Client: The target is a PAS domain-containing protein from Cytophagales.

Target sequence: MQEYAISLPREDVRLLEALAMEKGWRHSWNFEEKIFRQKKTILVTDTNQQIVFASNSLYEMAGYFPTEVLGKTPHLFQGPETSTEVKAHIRNAIVQQQPFTGTLTNYKKNKSLYNCSIEGFPVFNKKGELMNYIAFETALP

Starting minibinder: MTEEERRERVAALEEAGRYLIRQLAESGGSSRRSRRFYRRMYDAYARALGLEDQPPSPEIEEFLRR

Consultant: All structures and outcomes here are computed predictions, not measurements.

Client: The binder's Ala16 rests against target Thr67, and its Gln23 grazes target Lys23 and Val52. Does Ala16Arg + Gln23Val send binding up or down, or leave it flat?

Consultant: Far down, in the prediction. The mutant has no reliable bound position, so its contacts can't be read. Arginine may be too large for alanine's space, though valine could share the blame.

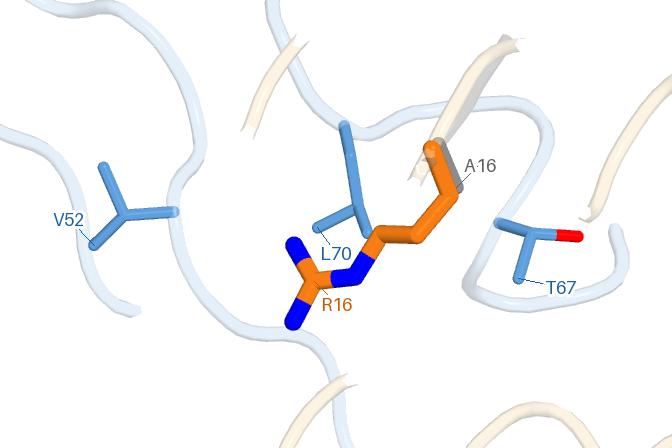
Ala16Arg near target Val52, Thr67 and Leu70, with the old side chain gray, the new one orange and target residues blue. Only one of the repeated predictions is pictured each time, with dashes for its possible hydrogen bonds; some don't hold up in repeat predictions, and the text doesn't count them.

Client: Binder Leu49 touches target Phe65 and, like Ala16, target Thr67. How would you describe the impact of Ala16Gln + Leu49Glu?

Consultant: Strongly negative, most likely. No convincing complex emerges. Crowding at position 16 and a charge beside the target's aromatic ring are both plausible causes.

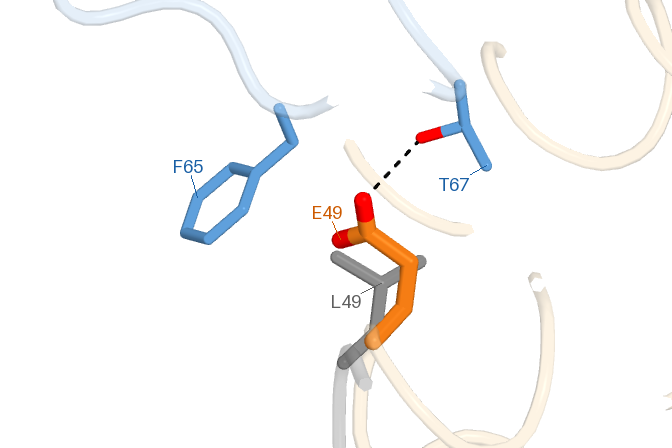
Leu49Glu beside target Phe65 and Thr67.

Client: Binder Arg9 lies against target Phe65, while binder Leu20 has no steady contact. Is Arg9Leu + Leu20Ile a stronger or weaker candidate?

Consultant: Much weaker, as modelled. Leu9 still meets target Phe65, and Ile20 still has no steady partner, so the contacts don't explain the drop.

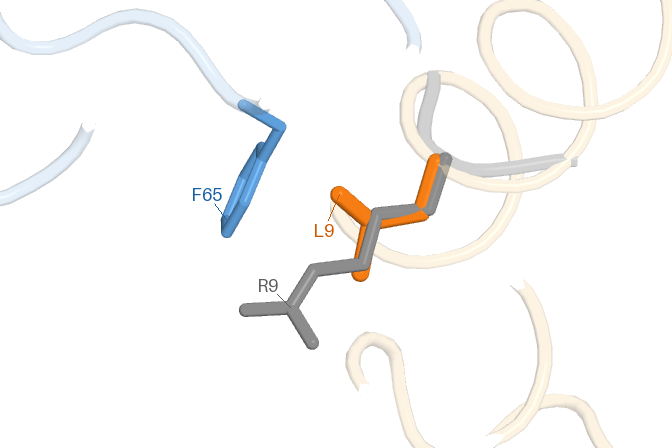
Arg9Leu beside target Phe65.

Client: Binder Phe37 covers target Ala18, Leu19 and Glu22, and its neighbor Tyr38 brushes target Glu22 and Lys23. Would Phe37Val + Tyr38Leu hold on more firmly?

Consultant: No, far less firmly, by prediction. Val37 misses target Leu19, and Leu38 makes no lasting contact. Despite some new packing elsewhere, binder Arg40 also loses target Glu11 and Leu15. The smaller side chains probably cover this target helix less well than the rings do.

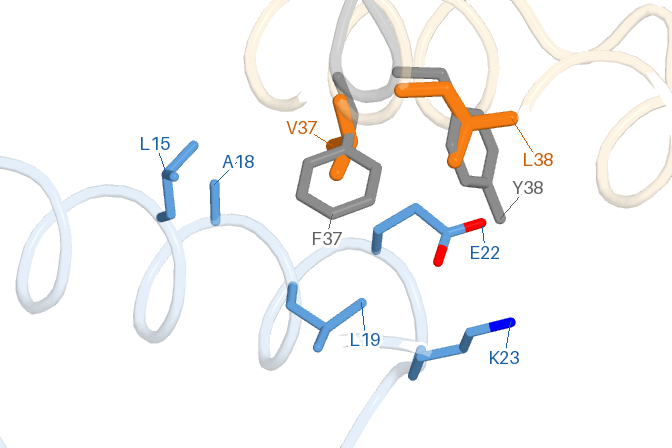
Phe37Val + Tyr38Leu with target Leu15, Ala18, Leu19, Glu22 and Lys23.

Client: Binder Tyr19 hydrogen-bonds to the target's Ile51 backbone and touches its Val52, Leu70 and Gly71. Binder Arg40 forms a salt bridge with target Glu11, lying against target Leu15 and near target Arg14. Up, down or flat for Tyr19Phe + Arg40Leu?

Consultant: Predicted binding goes up, and this becomes the best design so far. Phe19 contacts target Gln50, Ile51, Val52, Leu70 and Gly71, Leu40 keeps target Leu15, and binder Tyr45 gains a hydrogen bond to the target's Ala54 backbone. Nonpolar side chains may suit these largely hydrophobic patches, and leucine removes a likely repulsion from target Arg14. Neither replacement can be credited alone.

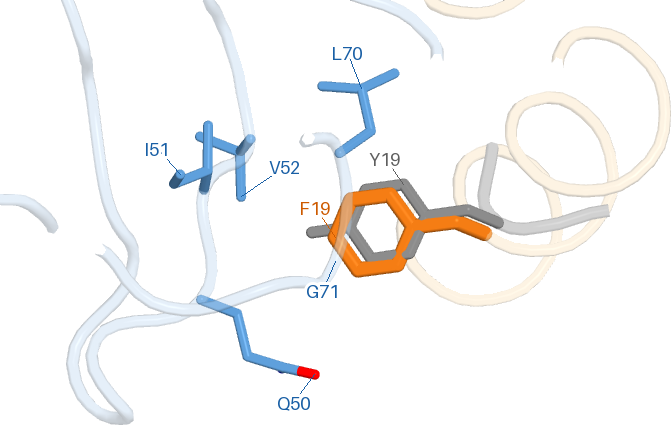
Tyr19Phe among target Gln50, Ile51, Val52, Leu70 and Gly71.

Client: With Phe19 and Leu40 carried forward, what is the impact of Glu14Arg + Met41Phe? Binder Glu14 has no regular partner, and Met41 leans on target Phe53.

Consultant: Very negative, the prediction suggests. Phe41 touches target Leu15 and Phe53, but binder Tyr45 loses its new backbone bond. A rigid ring may fit less well than flexible methionine, although the charge reversal could also matter.

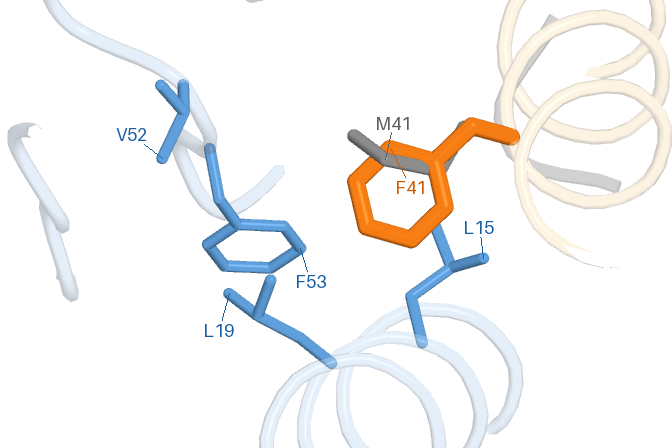
Met41Phe with target Leu15, Leu19, Val52 and Phe53.

Client: Besides that backbone bond, binder Tyr45 touches target Pro66, Thr67 and Leu70, while Met41 meets target Phe53. Is Met41Glu + Tyr45Val stronger or weaker?

Consultant: It is expected to be far weaker, and the binder finds no dependable placement. Putting a charge against a hydrophobic patch while shrinking a nearby ring probably undermines the packing.

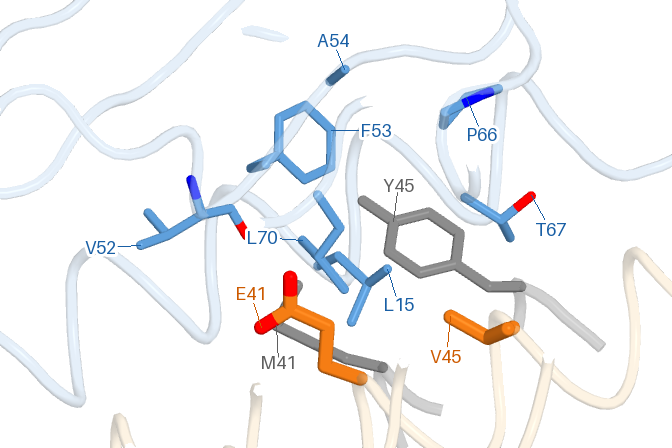
Met41Glu + Tyr45Val with target Phe53, Ala54, Pro66, Thr67 and Leu70.

Client: Binder Ala12 just reaches target Thr67 and Glu68, and Ser34 hydrogen-bonds to target Glu22. Would Ala12Arg + Ser34Ile grip more firmly?

Consultant: No, the modelled grip is much looser. Arg12 forms a salt bridge with target Glu68 but approaches the target's positive Lys109, and Ile34 touches target Glu22 without the hydrogen bond. Binder Arg9 loses target Phe65, and binder Tyr38 and Tyr45 lose hydrogen bonds. The added bulk may unsettle the wider interface.

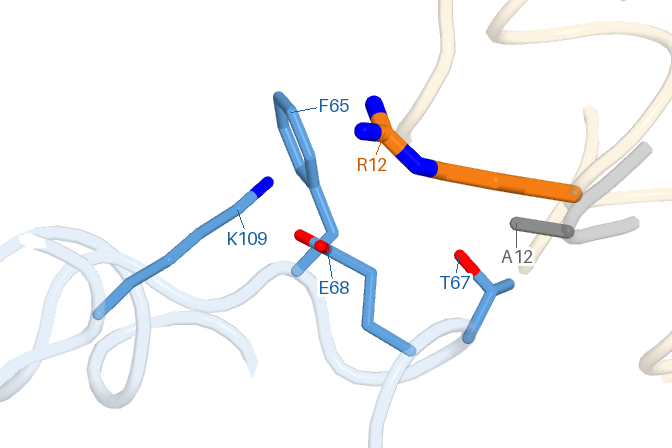
Ala12Arg with target Phe65, Thr67, Glu68 and Lys109.

Client: Binder Ile21 makes no steady contact, while Tyr45 bonds to the target's Ala54 backbone and lies on its Pro66, Thr67 and Leu70. Up, down or flat for Ile21Val + Tyr45His?

Consultant: Up, as computed, making this the best design so far. His45 keeps that packing and trades the backbone bond for one to target Thr67, while Val21 has no steady partner. Binder Leu20 now meets target Leu70, Gln23 bonds to target Asp46, and Met41 reaches target Leu15, though Ala16 leaves target Thr67 and Arg33 loses its salt bridge to target Glu22. The smaller polar ring may let the helices settle better, but valine's part can't be separated.

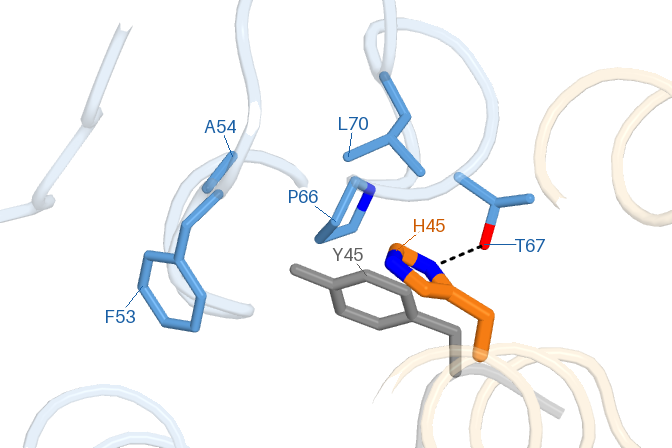
Tyr45His with target Phe53, Ala54, Pro66, Thr67 and Leu70.

Client: Keeping Val21 and His45 too, how would you describe Glu26Arg + Arg33Leu? Binder Glu26 sits near the target's like-charged Asp46, and Arg33 now only skims target Glu22.

Consultant: Its predicted impact is negligible, so it isn't kept. Arg26 makes a salt bridge with target Asp46, and Leu33 stays marginal. Turning repulsion into attraction may bring little here, perhaps because water screens the charges.

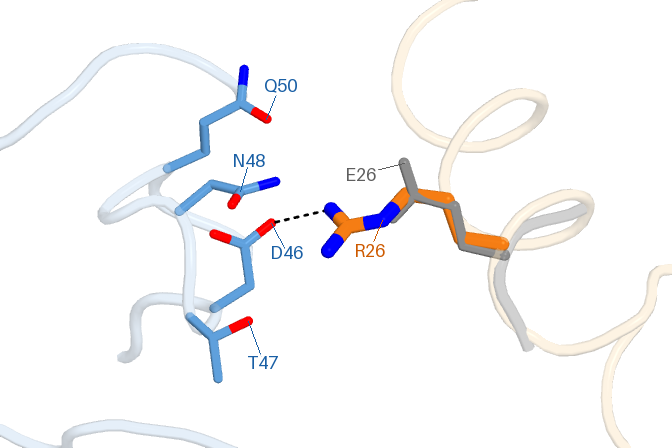
Glu26Arg with target Asp46, Thr47, Asn48 and Gln50.

Client: Binder Arg36 has no consistent contact, and Ala44 sits against target Leu15. Is Arg36Ala + Ala44Ser stronger or weaker?

Consultant: Neither; the prediction is about equivalent. Ser44 retains target Leu15 and adds a hydrogen bond to target Glu11, which may only repay the cost of displacing water.

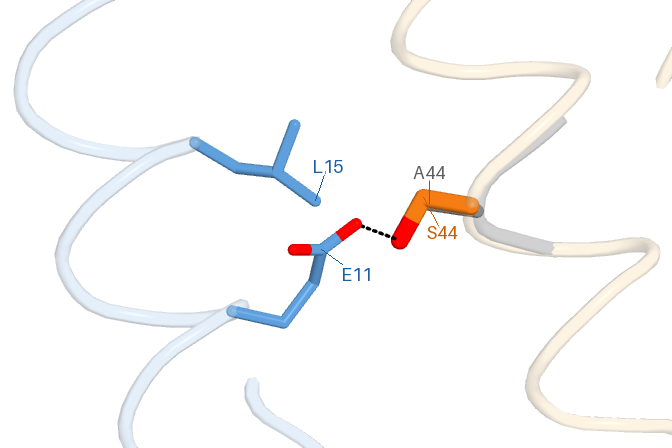
Ala44Ser beside target Glu11 and Leu15.

Client: Binder Gln23 hydrogen-bonds to target Asp46, and Arg47 forms a salt bridge with target Glu11. Would Gln23Tyr + Arg47Met hold more firmly?

Consultant: No, less firmly, as modelled. Tyr23 keeps the bond and presses on target Asp46 and Val52, while Met47 touches target Glu11 without charge pairing. Binder Phe19, Met41 and His45 each lose some packing. Either the missing salt bridge or tyrosine's bulk could be responsible.

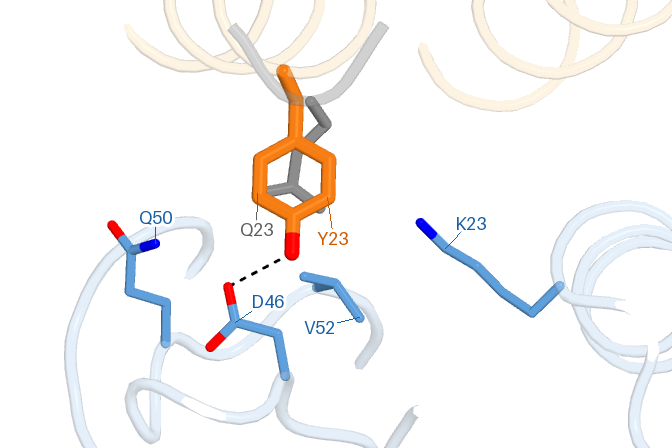
Gln23Tyr with target Lys23, Asp46, Gln50 and Val52.

Client: Binder Ala44 touches target Leu15, and His45 lies on target Pro66 and Leu70 while bonding to target Thr67. Up, down or flat for Ala44Ser + His45Gln?

Consultant: Flat, by prediction. Ser44 again bonds to target Glu11. Gln45 loses target Pro66 but keeps target Leu70 and bonds to target Thr67, including its backbone. An amide seems able to stand in for histidine.

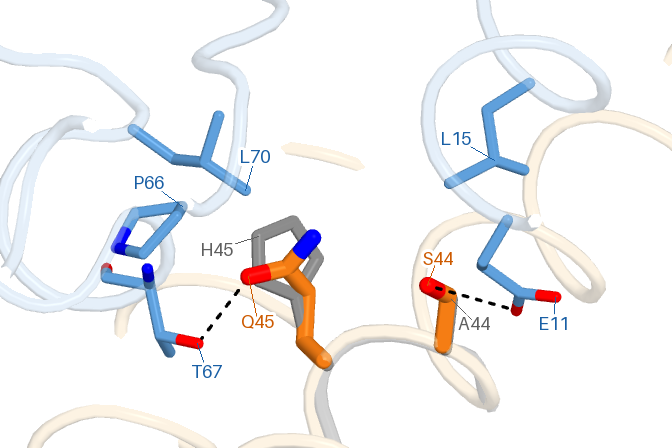
Ala44Ser + His45Gln with target Glu11, Leu15, Pro66, Thr67 and Leu70.

Client: What is the impact of Glu3Pro + Ala44Ser? Binder Glu3 has no stable contact, and Ala44 rests on target Leu15.

Consultant: Negligible, most likely. Pro3 makes no steady contact either, and Ser44 bonds to target Glu11 as before. Proline is probably tolerated because it falls near the start of the first helix.

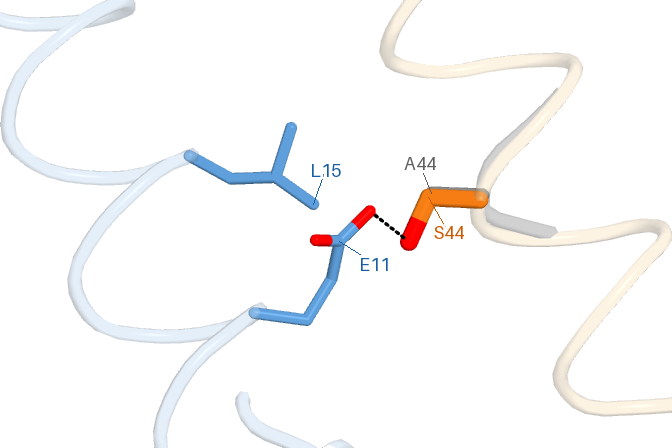
Ala44Ser with target Glu11 and Leu15.

Client: Binder Gln23 and Ser34 hydrogen-bond to target Asp46 and Glu22, respectively. Is Gln23Lys + Ser34Pro a stronger or weaker candidate?

Consultant: Neither, as computed. Lys23 forms a salt bridge with target Asp46, Pro34 rests on target Glu22, and binder Met41 loses target Leu15. Serine's bond looks dispensable, which casts suspicion on Arg12 in the earlier Ala12Arg + Ser34Ile mutant without clearing isoleucine.

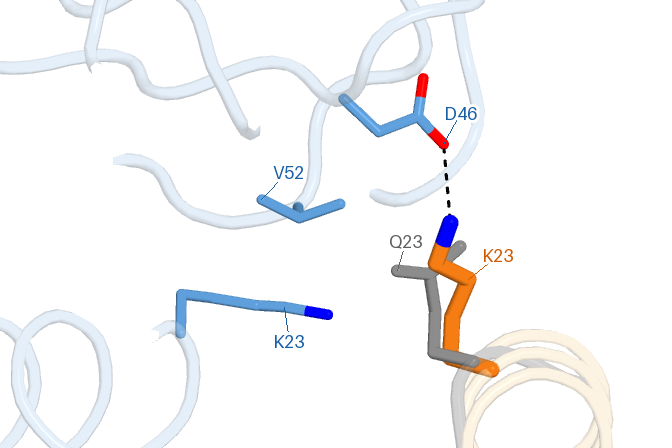
Gln23Lys with target Lys23, Asp46 and Val52.

Client: Binder Tyr38 lies against target Glu22 and bonds to target Lys23, while Arg47 pairs with target Glu11. Would Tyr38Arg + Arg47Tyr hold more firmly?

Consultant: No, the expected hold is far weaker, with no trustworthy bound arrangement. Arg38 might repel target Lys23, and Tyr47 cannot supply the salt bridge.

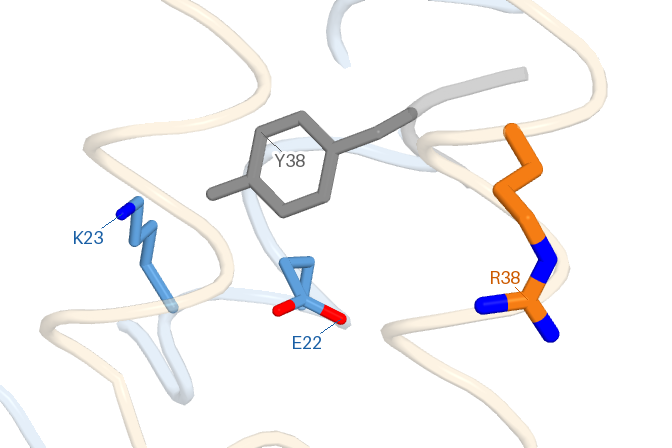
Tyr38Arg, overlaid on the earlier design's pose, beside target Glu22 and Lys23.

Client: Binder Ala16 and Leu20 both touch target Leu70. Up, down or flat for Ala16Lys + Leu20Tyr?

Consultant: Sharply down, the prediction says. Both keep that contact, and Lys16 bonds to the target backbone at Thr67 and Leu70, yet binder Arg9 and Leu49 lose target Phe65. Every mutant that enlarges Ala16 has fared badly, suggesting tight space, though each carries another replacement.

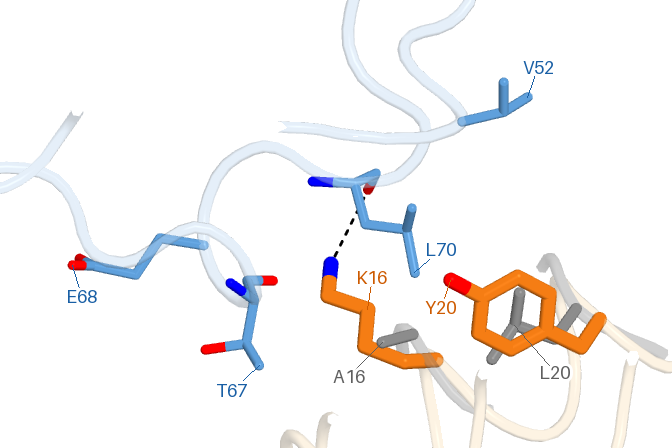
Ala16Lys + Leu20Tyr with target Val52, Thr67, Glu68 and Leu70.

Client: Binder Leu13 grazes target Thr67, and Phe19 spans target Gln50, Val52, Leu70 and Gly71. How would you describe Leu13Tyr + Phe19Thr?

Consultant: Strongly negative for predicted binding. Tyr13 has no steady partner, and Thr19 reaches only target Leu70. Binder Ala16 loses that leucine, and Gln23 loses its bond to target Asp46. Threonine is probably too small to cover the ring's patch.

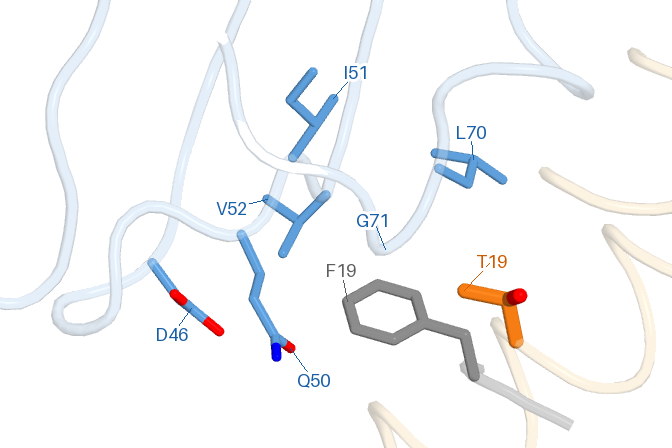
Phe19Thr with target Asp46, Gln50, Ile51, Val52, Leu70 and Gly71.

Client: Binder Met41 contacts target Leu15 and Phe53, and Leu49 contacts target Phe65 and Thr67. Is Met41Gly + Leu49Lys stronger or weaker?

Consultant: Much weaker, as modelled. Gly41 hardly reaches target Leu15. Lys49 keeps leucine's partners and bonds to target Thr67, but binder His45 loses its own bond there and Leu20 leaves target Leu70. Glycine probably opens a gap and loosens the helix, and lysine's charge may add to the cost.

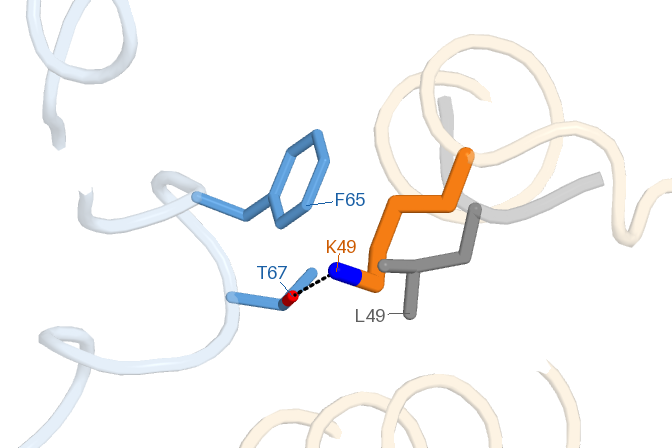
Leu49Lys beside target Phe65 and Thr67.

Client: Which design is best overall?

Consultant: The one carrying Tyr19Phe + Ile21Val + Arg40Leu + Tyr45His. Its predicted binding is far better than the starting design's, and its interface is modelled with confidence.

Its sequence is: MTEEERRERVAALEEAGRFLVRQLAESGGSSRRSRRFYRLMYDAHARALGLEDQPPSPEIEEFLRR

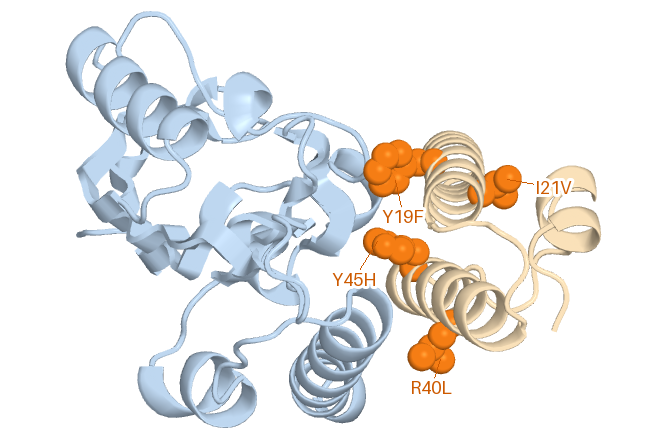
The whole final complex, with the target pale blue, the binder pale orange and the side chains that differ from the start as orange spheres.

Client: What does this target want from a binder?

Consultant: The predictions favor closely fitted hydrophobic packing bordered by polar contacts, though paired replacements make each position's role an inference. On the binder's first helix, that means phenylalanine at 19 over target Val52, Leu70 and Gly71, with a small Ala16 and a leucine at 20 against target Leu70.

On the second helix, they favor aromatic rings at 37 and 38 along the target helix bearing Leu19 and Glu22, leucine at 40 on target Leu15, and flexible, nonpolar Met41 reaching target Phe53. Position 44 accepts alanine or serine, and 45 suits histidine or glutamine bonding to target Thr67. Binder Arg9 and Leu49 on target Phe65 look worth keeping, as does binder Arg47 opposite target Glu11.

They disfavor bulk at binder positions 12 and 16, small replacements for the rings at 19 and 37, and charge at 38, 41 or 49. Extra hydrogen bonds or salt bridges at 23, 26 and 44 bring no clear predicted gain, so preserving the packing comes first.